# Editing a minibinder against a SnoaL-like protein

The target is a bacterial SnoaL-like domain-containing protein.

Target sequence: MNNIQAKQFIDALYTAVDNKDLNFLEGVLADNVKFRIGNYPLIDNKAAVLDANRQFFSSIHSMSHRIDKISHTSNTLWCNGSVDYVRLDGSEHSANFATQLTIEQQKIVDYLVYADLSEL

Starting binder, the first template: SMTYEEAIESMDEPLFEAFSKVMDRLLEKEENGEEPVLDDEDPDAEEFYEEFYRAAEESGSLILFVQFLLAFDGASEEEFDRIAALYKERAQ

Here is the predicted structure of the unmutated complex.
């Protein structure tokens, strides 16, 4: 994957996540994806990952990611940035994040998000 | 998940036009004996990907953008030739 492809992939992923687009996630996740966000337990199958993300999306009003830096090596991408949440009650919360993505056979096999969401 | 045929046939006209710019450039590179990839050595690469991205976003079809983005990175020669054939069928 070259620099242009890596940037476009991460921009597309976080645009889709900000839009709560579960169909995008269904299409891009491998059946055996490993997903983790913050300190929650790892989830290692696509159906469970989609359900966890569906529940998370319904628990917040909105989110908006800003990507600061992207790096990639072979099939592994890293990015970091910040995210602004609006809770269902209209209050706001922000967090910093870093994400590892690993691509195999044109699907995400690792989707590991490092963020402190304990106060969200 | 969509097949390449389903994905290409589902594109609205603006999305297909942006996709066509990418495909035509990749085919031009293949005909010249180059790797069929848009990278920083191609001065148009960022513009073509940006137009494709925006068209996919406006049509609500970012998954199609990512499907082909990942295919162009990981596709075998045989797989790319199949995508190209499907593209040419619709482009006629």
């Amino acid at each position: 994957m070259n620099n242009i492809q890596a940037k476009q992939f991460i921009d597309a992923l976080y645009t889709a996540v900000d839009n709560k687009d579960l169909n995008f996630l269904e299409g891009v996740l491998a059946d055996n994806v490993k997903f983790r966000i913050g300190n929650y337990p790892l989830i290692d199958n696509k159906a469970a990952v989609l359900d966890a993300n569906r529940q998370f999306f319904s628990s917040i009003h909105s989110m908006s990611h800003r990507i600061d830096k992207i790096s990639h090596t072979s099939n592994t991408l890293w990015c970091n940035g910040s995210v602004d949440y609006v809770r269902l009650d209209g209050s706001e919360h922000s967090a910093n994040f870093a994400t590892q993505l690993t691509i195999e056979q044109q699907k995400i096999v690792d989707y590991l998000v490092y963020a402190d969401l304990s106060e969200l | 998940s969509m097949t390449y045929e389903e994905a290409i046939e589902s594109m609205d006209e603006p999305l297909f036009e942006a996709f066509s710019k990418v495909m035509d450039r990749l085919l031009e590179k293949e005909e010249n004996g180059e790797e069929p990839v848009l990278d920083d050595e191609d001065p148009d690469a960022e513009e073509f990907y940006e137009e494709f991205y925006r068209a996919a976003e406006e049509s609500g079809s970012l998954i199609l953008f990512v499907q082909f983005l990942l295919a162009f990175d990981g596709a075998s020669e045989e797989e790319f030739d199949r995508i190209a054939a499907l593209y040419k069928e619709r482009a006629q």

All structures and outcomes here are computed rather than measured, with each effect judged by comparing the scores of predicted interfaces.

## p.Ile63Val and p.Val66Gln

With p.Ile63Val and p.Val66Gln, both in binder helix 4, predicted binding is weaker. The shorter Val63 no longer reaches target Val28. Gln66 does, and it hydrogen-bonds to the backbone of target Phe9, but it places a polar amide against the target's Phe9 and Phe24 rings. Either change could be costly, and neither is kept.

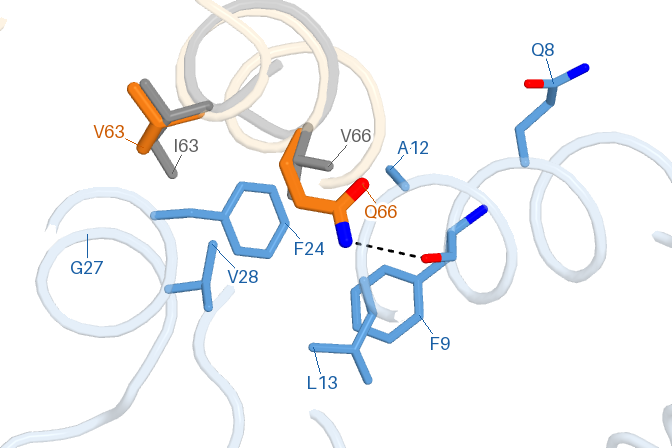
The edits p.Val66Gln and p.Ile63Val, with old side chains gray, new ones orange and target residues, including Phe9, Phe24 and Val28, blue. Dashes in these pictures mark polar contacts in a single prediction; the text follows the consensus of the predictions, so the two can differ.

## p.Leu38Ala, p.Glu57Arg, p.Leu62Ile and p.Phe72Tyr

This mutant is far inferior by the score and is dropped. It cannot be placed reliably on the target, so only the old contacts offer clues. Binder Leu62 has the broadest, lying against target Ala12, Thr15 and Phe24. Isoleucine branches closer to the backbone and may fit there poorly, though the other edits could contribute.

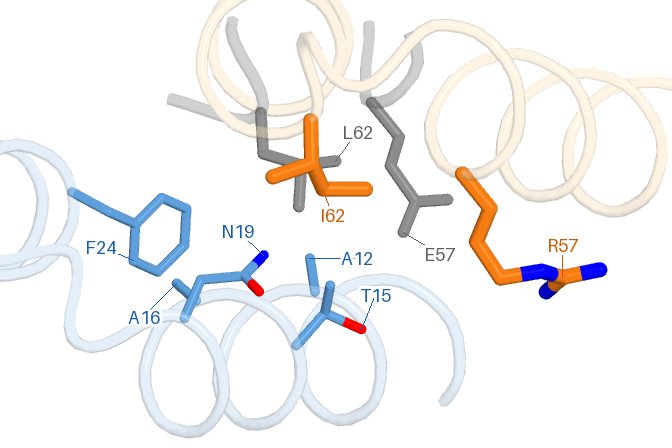
The edits p.Leu62Ile and p.Glu57Arg, with target Ala12, Thr15 and Phe24.

## p.Glu50Leu, p.Tyr53His, p.Leu69Ala and p.Glu79Leu

These edits bring a large predicted loss, and the template stays. No dependable complex emerges. The new leucines cannot make the side-chain hydrogen bonds that binder Glu50 and Glu79 form with target Gln8 and Gln106. Histidine alters the ring beside target Asp11 and Thr15, while alanine removes most of a side chain covering target Gln5, Gln8 and Phe9. Their effects cannot be separated.

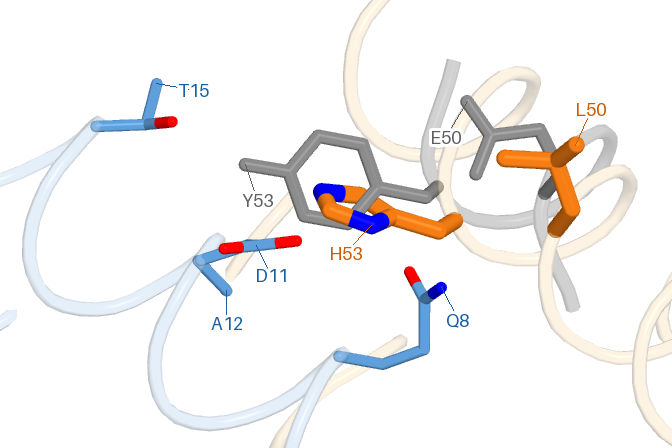
The edits p.Tyr53His and p.Glu50Leu, with target Gln8, Asp11 and Thr15.

## p.Ala71Thr and p.Asp73Glu

The pair is predicted to impair binding greatly and is discarded. Binder Thr71 gains a hydrogen bond to target Gln106, and Glu73 adds one to target Gln5 while still holding target Met1. However, binder Tyr4 loses its own bond to Gln106, and binder Glu46 leaves target Ile4. New hydrogen bonds can come at the expense of existing contacts, although this exchange hardly explains so large a loss.

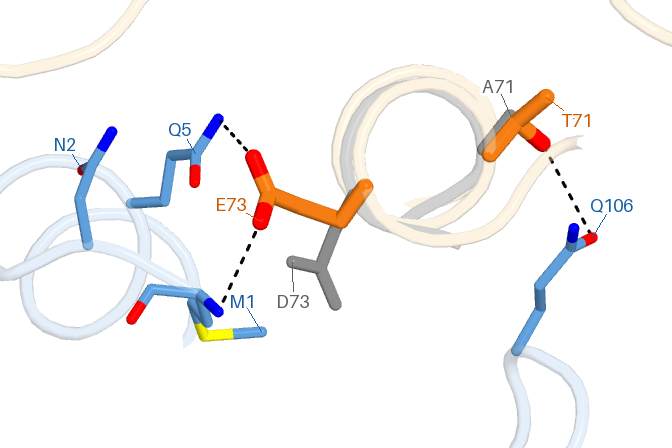
The edits p.Asp73Glu and p.Ala71Thr, with target Met1, Gln5 and Gln106.

## p.Ile63Glu and p.Gln67Met

With p.Ile63Glu and p.Gln67Met, predicted binding is stronger, and this mutant becomes the template. Binder Glu63 gives up target Gly27 and Val28 but stays against Phe24 and hydrogen-bonds to Asn23, while binder Val66 takes over the Val28 contact. Glutamate may suit this spot by combining a nonpolar stem with a polar tip, despite the like charge of nearby target Asp21. Binder Met67 makes no lasting contact, but could help indirectly.

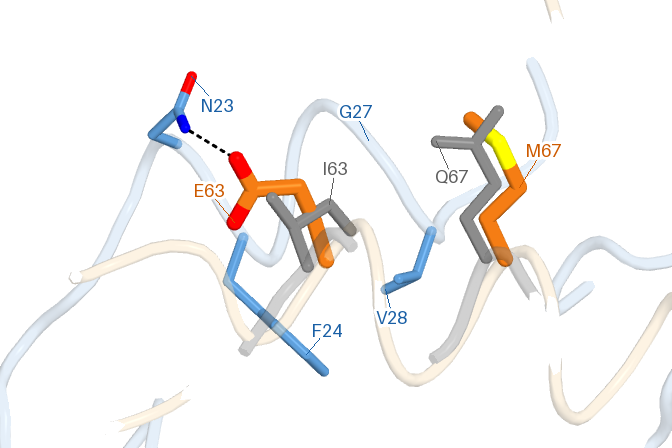
The edits p.Ile63Glu and p.Gln67Met, with target Asn23 and Phe24.

## p.Asp40Phe and p.Leu70Ala

The result is a large predicted loss, with no trustworthy placement, and neither edit is kept. In the template, Leu70 of helix 4 rests against target Phe9, Ile103 and Gln106, whereas loop residue Asp40 only grazes target Asn3 and Ile4. Lost hydrophobic packing is a plausible cause, though the new aromatic ring might also disturb the loop.

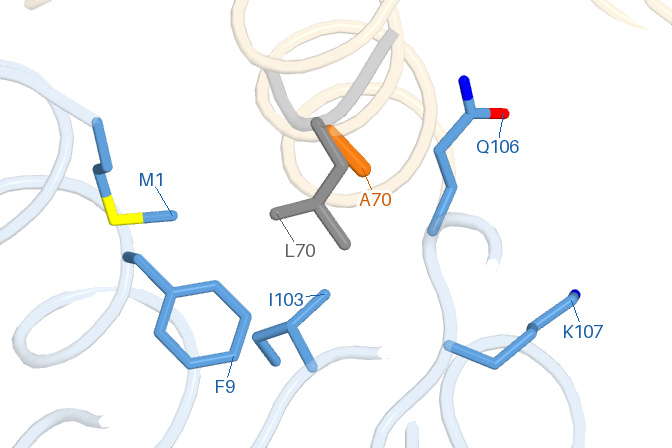
The edit p.Leu70Ala, overlaid on the earlier design's pose, with target Phe9, Ile103 and Gln106.

## p.Phe65Tyr, p.Leu69Phe, p.Leu70Asn and p.Asp73Glu

Predicted binding is far weaker, the mutant's position is uncertain, and the template stands. Binder Phe65 and Leu69 both lie against target Gln8, so enlarging them may crowd the target helix. Binder Asn70 puts a polar group where leucine meets target Phe9 and Ile103, and Glu73 lengthens the side chain holding target Met1. Any of these could spoil the fit.

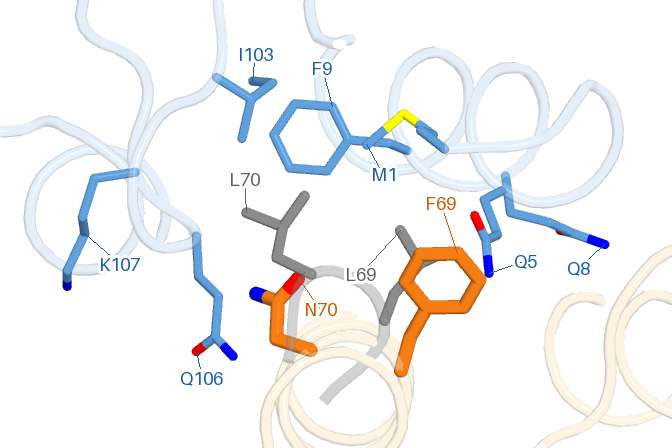
The edits p.Leu70Asn and p.Leu69Phe, with target Gln5, Gln8, Phe9 and Ile103.

## p.Tyr49Ser and p.Glu57Ser

These helix 3 edits are predicted to impair binding and are set aside. Binder Tyr49 spreads across target Ile4, Gln5 and Gln8, whereas serine offers only a hydrogen bond to Gln8. Binder position 57 skims target Thr15 before and after. The likeliest reading is that a small polar contact cannot replace the ring's broad packing.

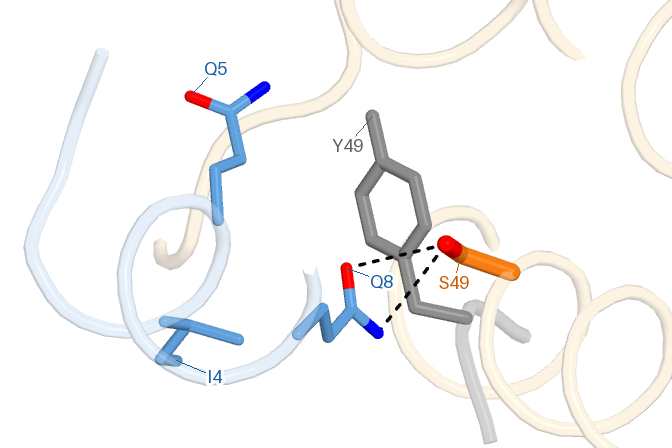
The edit p.Tyr49Ser, with target Ile4, Gln5 and Gln8.

## p.Val37His and p.Phe72Tyr

By the score, this mutant is inferior, so the template is unchanged. Binder Val37 and Phe72 brush target Asn2 and Gln5, respectively, and their replacements make no persistent contact. Binder Asp39 also leaves target Asn2, and binder Tyr53 leaves target Gln8, suggesting that peripheral edits can shift packing elsewhere.

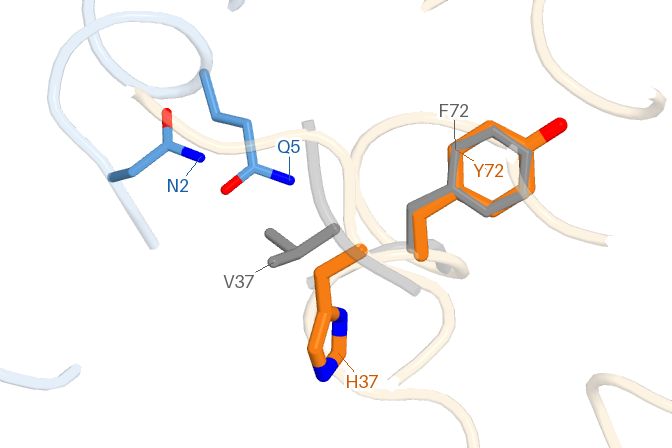
The edits p.Phe72Tyr and p.Val37His, with target Asn2 and Gln5.

## p.Phe48Leu and p.Glu89Ala

The pair gives a predicted gain, and both edits enter the template. These binder positions, in helices 3 and 5, have no stable contact with the target before or after, so contacts do not explain the result. An effect on the binder's own fold is possible, since leucine and alanine both suit helices.

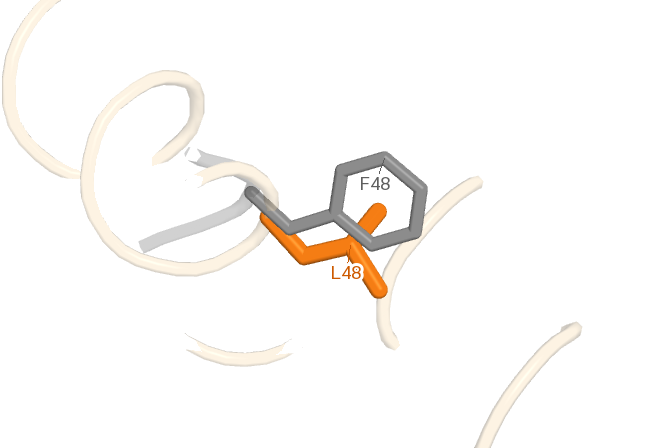
The edit p.Phe48Leu, with no target residue near enough to be drawn.

## p.Ser1Pro, p.Ala45Ile, p.Glu46Asp and p.Glu79Leu

This mutant is about level with the template by the score and is not adopted. Binder Asp46 stays against target Ile4 and adds a hydrogen bond to target Asn2, while binder Leu79 settles against target Gln106. Binder Asp40 also bonds to Asn2, but its loop neighbors Leu38 and Asp39 let go of it. Gains and losses appear to cancel.

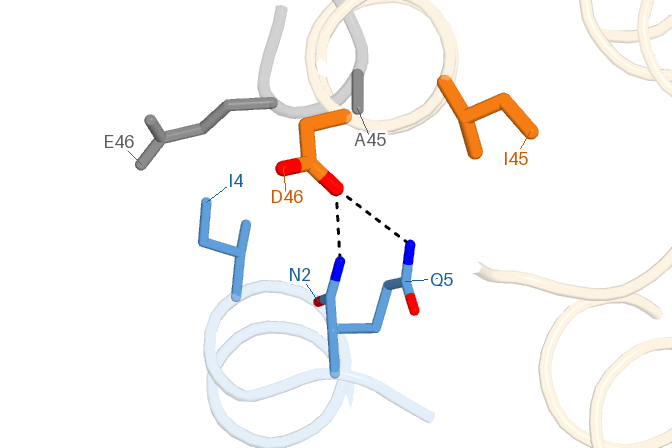
The edits p.Glu46Asp and p.Ala45Ile, with target Asn2, Ile4 and Gln5.

## p.Asp39Tyr and p.Phe65Leu

A predicted loss follows, and both edits are dropped. Binder Phe65 sits against target Gln8 and Ala12, which the smaller leucine scarcely reaches. Alanine leaves room on a helix surface, and a ring probably fills it better. Binder Tyr39 also retains little contact with target Asn2, and binder Glu63 loses its bond to target Asn23, so the cause may be shared.

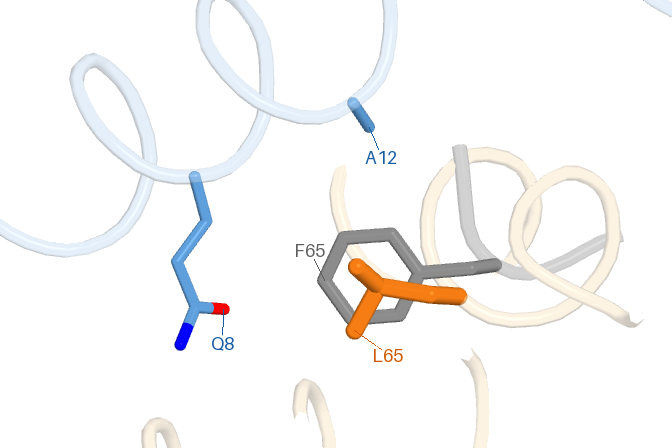
The edit p.Phe65Leu, with target Gln8 and Ala12.

## p.Leu38Gln, p.Leu62Tyr, p.Ala75Ser and p.Glu79Leu

Together these make predicted binding much weaker, and none is kept. Binder Tyr62 retains target Phe24 and reaches Ala16 and Asp21, but abandons Ala12 and Thr15. Binder Tyr49 also loses target Ile4 and Gln5. The bulkier residue 62 may alter how the helices meet, a cost that new contacts from binder Ser75 and Leu79 to target Gln106 would have to offset.

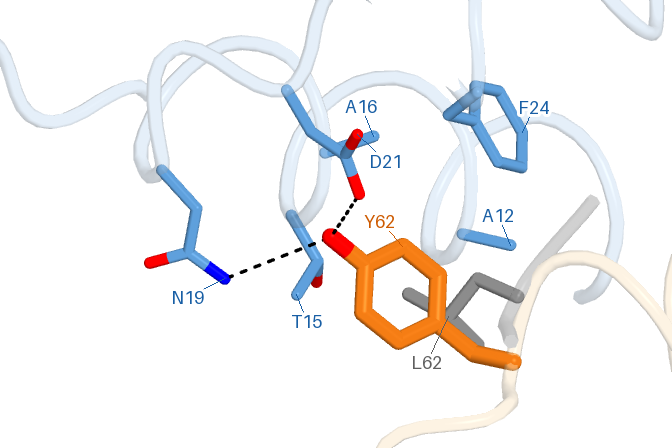
The edit p.Leu62Tyr, with target Ala12, Thr15, Asp21 and Phe24.

## p.Val66Trp and p.Asp73Phe

This mutant is far inferior by the score, yields no reliable complex and is discarded. Binder Val66 nestles among target Phe9, Phe24 and Val28, where tryptophan is probably too large. Phenylalanine also cannot reproduce the hydrogen bond from binder Asp73 to the backbone of target Met1.

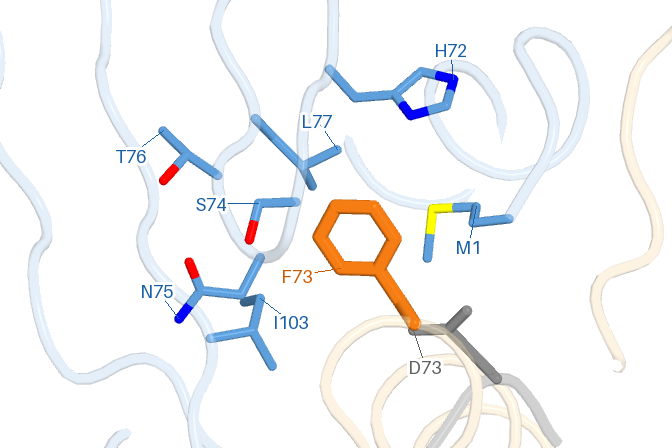
The edit p.Asp73Phe, with target Met1, Asn75 and Ile103.

## p.Gly74Tyr and p.Glu79Leu

The combination is predicted to impair binding, leaving the template in place. Binder Tyr74 reaches from its loop to target Met1, Asn75 and Ile103 and bonds to the backbone of target Ser74, while binder Leu79 meets target Gln106. Contacts around target Asn2 and Ile4 rearrange. That shift, or the loss of glycine's backbone freedom, may outweigh the added surface.

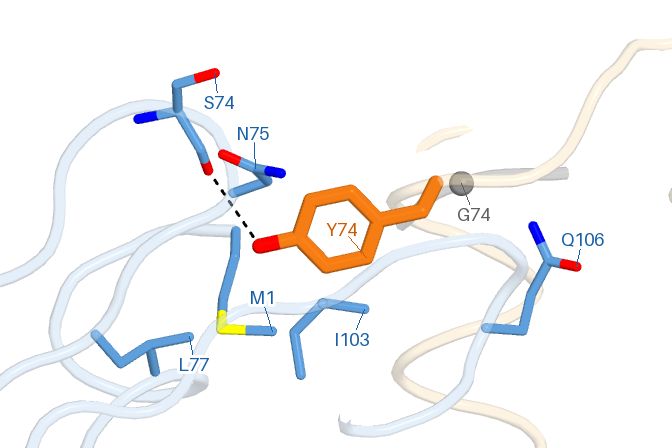
The edit p.Gly74Tyr, with target Met1, Ser74, Asn75 and Ile103.

## p.Glu30Tyr, p.Asp44Asn, p.Tyr53Gly and p.Ala75Pro

This mutant is superior by the score and becomes the template. None of the new residues holds a contact with the target, and Gly53 sheds tyrosine's hydrogen bonds to target Asp11 and Thr15. Elsewhere, binder Leu62 gains target Ala16, binder Tyr4 bonds to target Gln106, and the backbone of binder Leu69 bonds to target Gln5. Removing the ring may let helix 4 seat better, but no single edit can be credited.

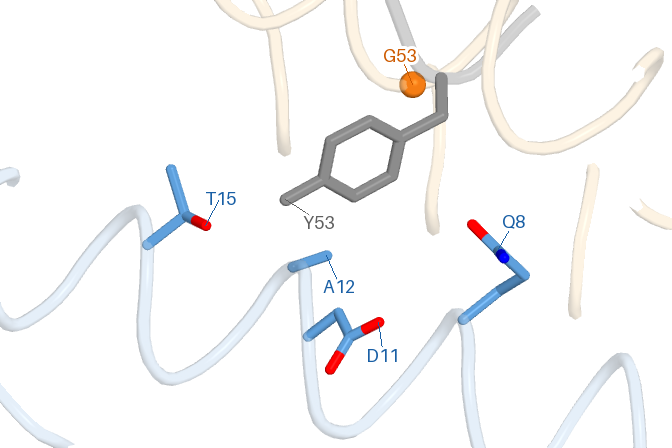
The edit p.Tyr53Gly, with target Asp11, Ala12 and Thr15.

## p.Leu38Ile and p.Leu69Ser

These edits cause a large predicted loss, leave the binder's placement unresolved and are not kept. Binder Leu69 covers target Gln5, Gln8 and Phe9, a surface that small, polar serine is unlikely to fill. Binder Leu38 bonds to target Asn2 through its backbone, which isoleucine might disturb by reshaping the loop.

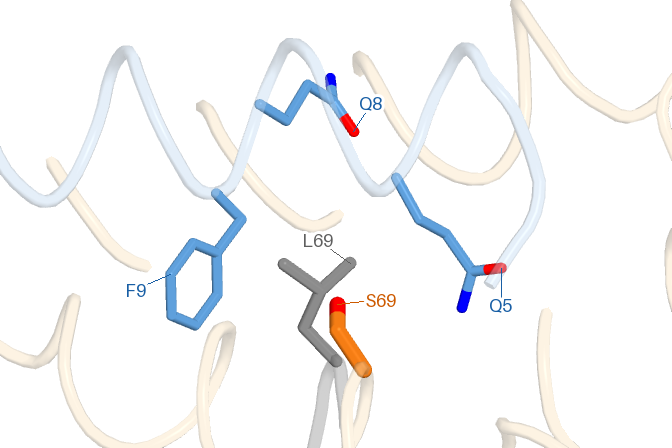
The edit p.Leu69Ser, with target Gln5, Gln8 and Phe9.

## The final design

The best design is far superior to the start by the score, and its interface is predicted with confidence. It carries p.Glu30Tyr, p.Asp44Asn, p.Phe48Leu, p.Tyr53Gly, p.Ile63Glu, p.Gln67Met, p.Ala75Pro and p.Glu89Ala.

Final sequence: SMTYEEAIESMDEPLFEAFSKVMDRLLEKYENGEEPVLDDEDPNAEELYEEFGRAAEESGSLELFVMFLLAFDGPSEEEFDRIAALYKARAQ

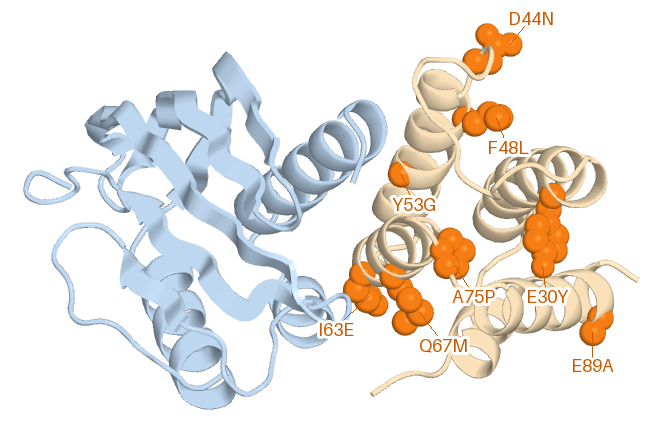
The final complex, with the target pale blue, the binder pale orange and side chains that differ from the start as orange spheres.

## What this target wants from a binder

Every mutant combines edits, so preferences at single positions are inferences. The predictions favor a closely fitted nonpolar face on binder helix 4: leucine at 62 against target Thr15, Ala16 and Phe24, phenylalanine at 65 over target Gln8 and Ala12, compact valine at 66 among target Phe9, Phe24 and Val28, and leucines at 69 and 70 beside target Phe9.

Around that face, they favor binder Glu63 bonding to target Asn23, a short acidic Asp73 at the backbone of target Met1, an aromatic Tyr49 against target Gln8, and the unaltered Leu38–Asp39 loop segment beside target Asn2. Binder Tyr53 is dispensable, at least alongside its accompanying edits.

The predictions disfavor mutants that shrink, enlarge or add polarity to the central nonpolar side chains, and those that gain peripheral contacts while unsettling established ones.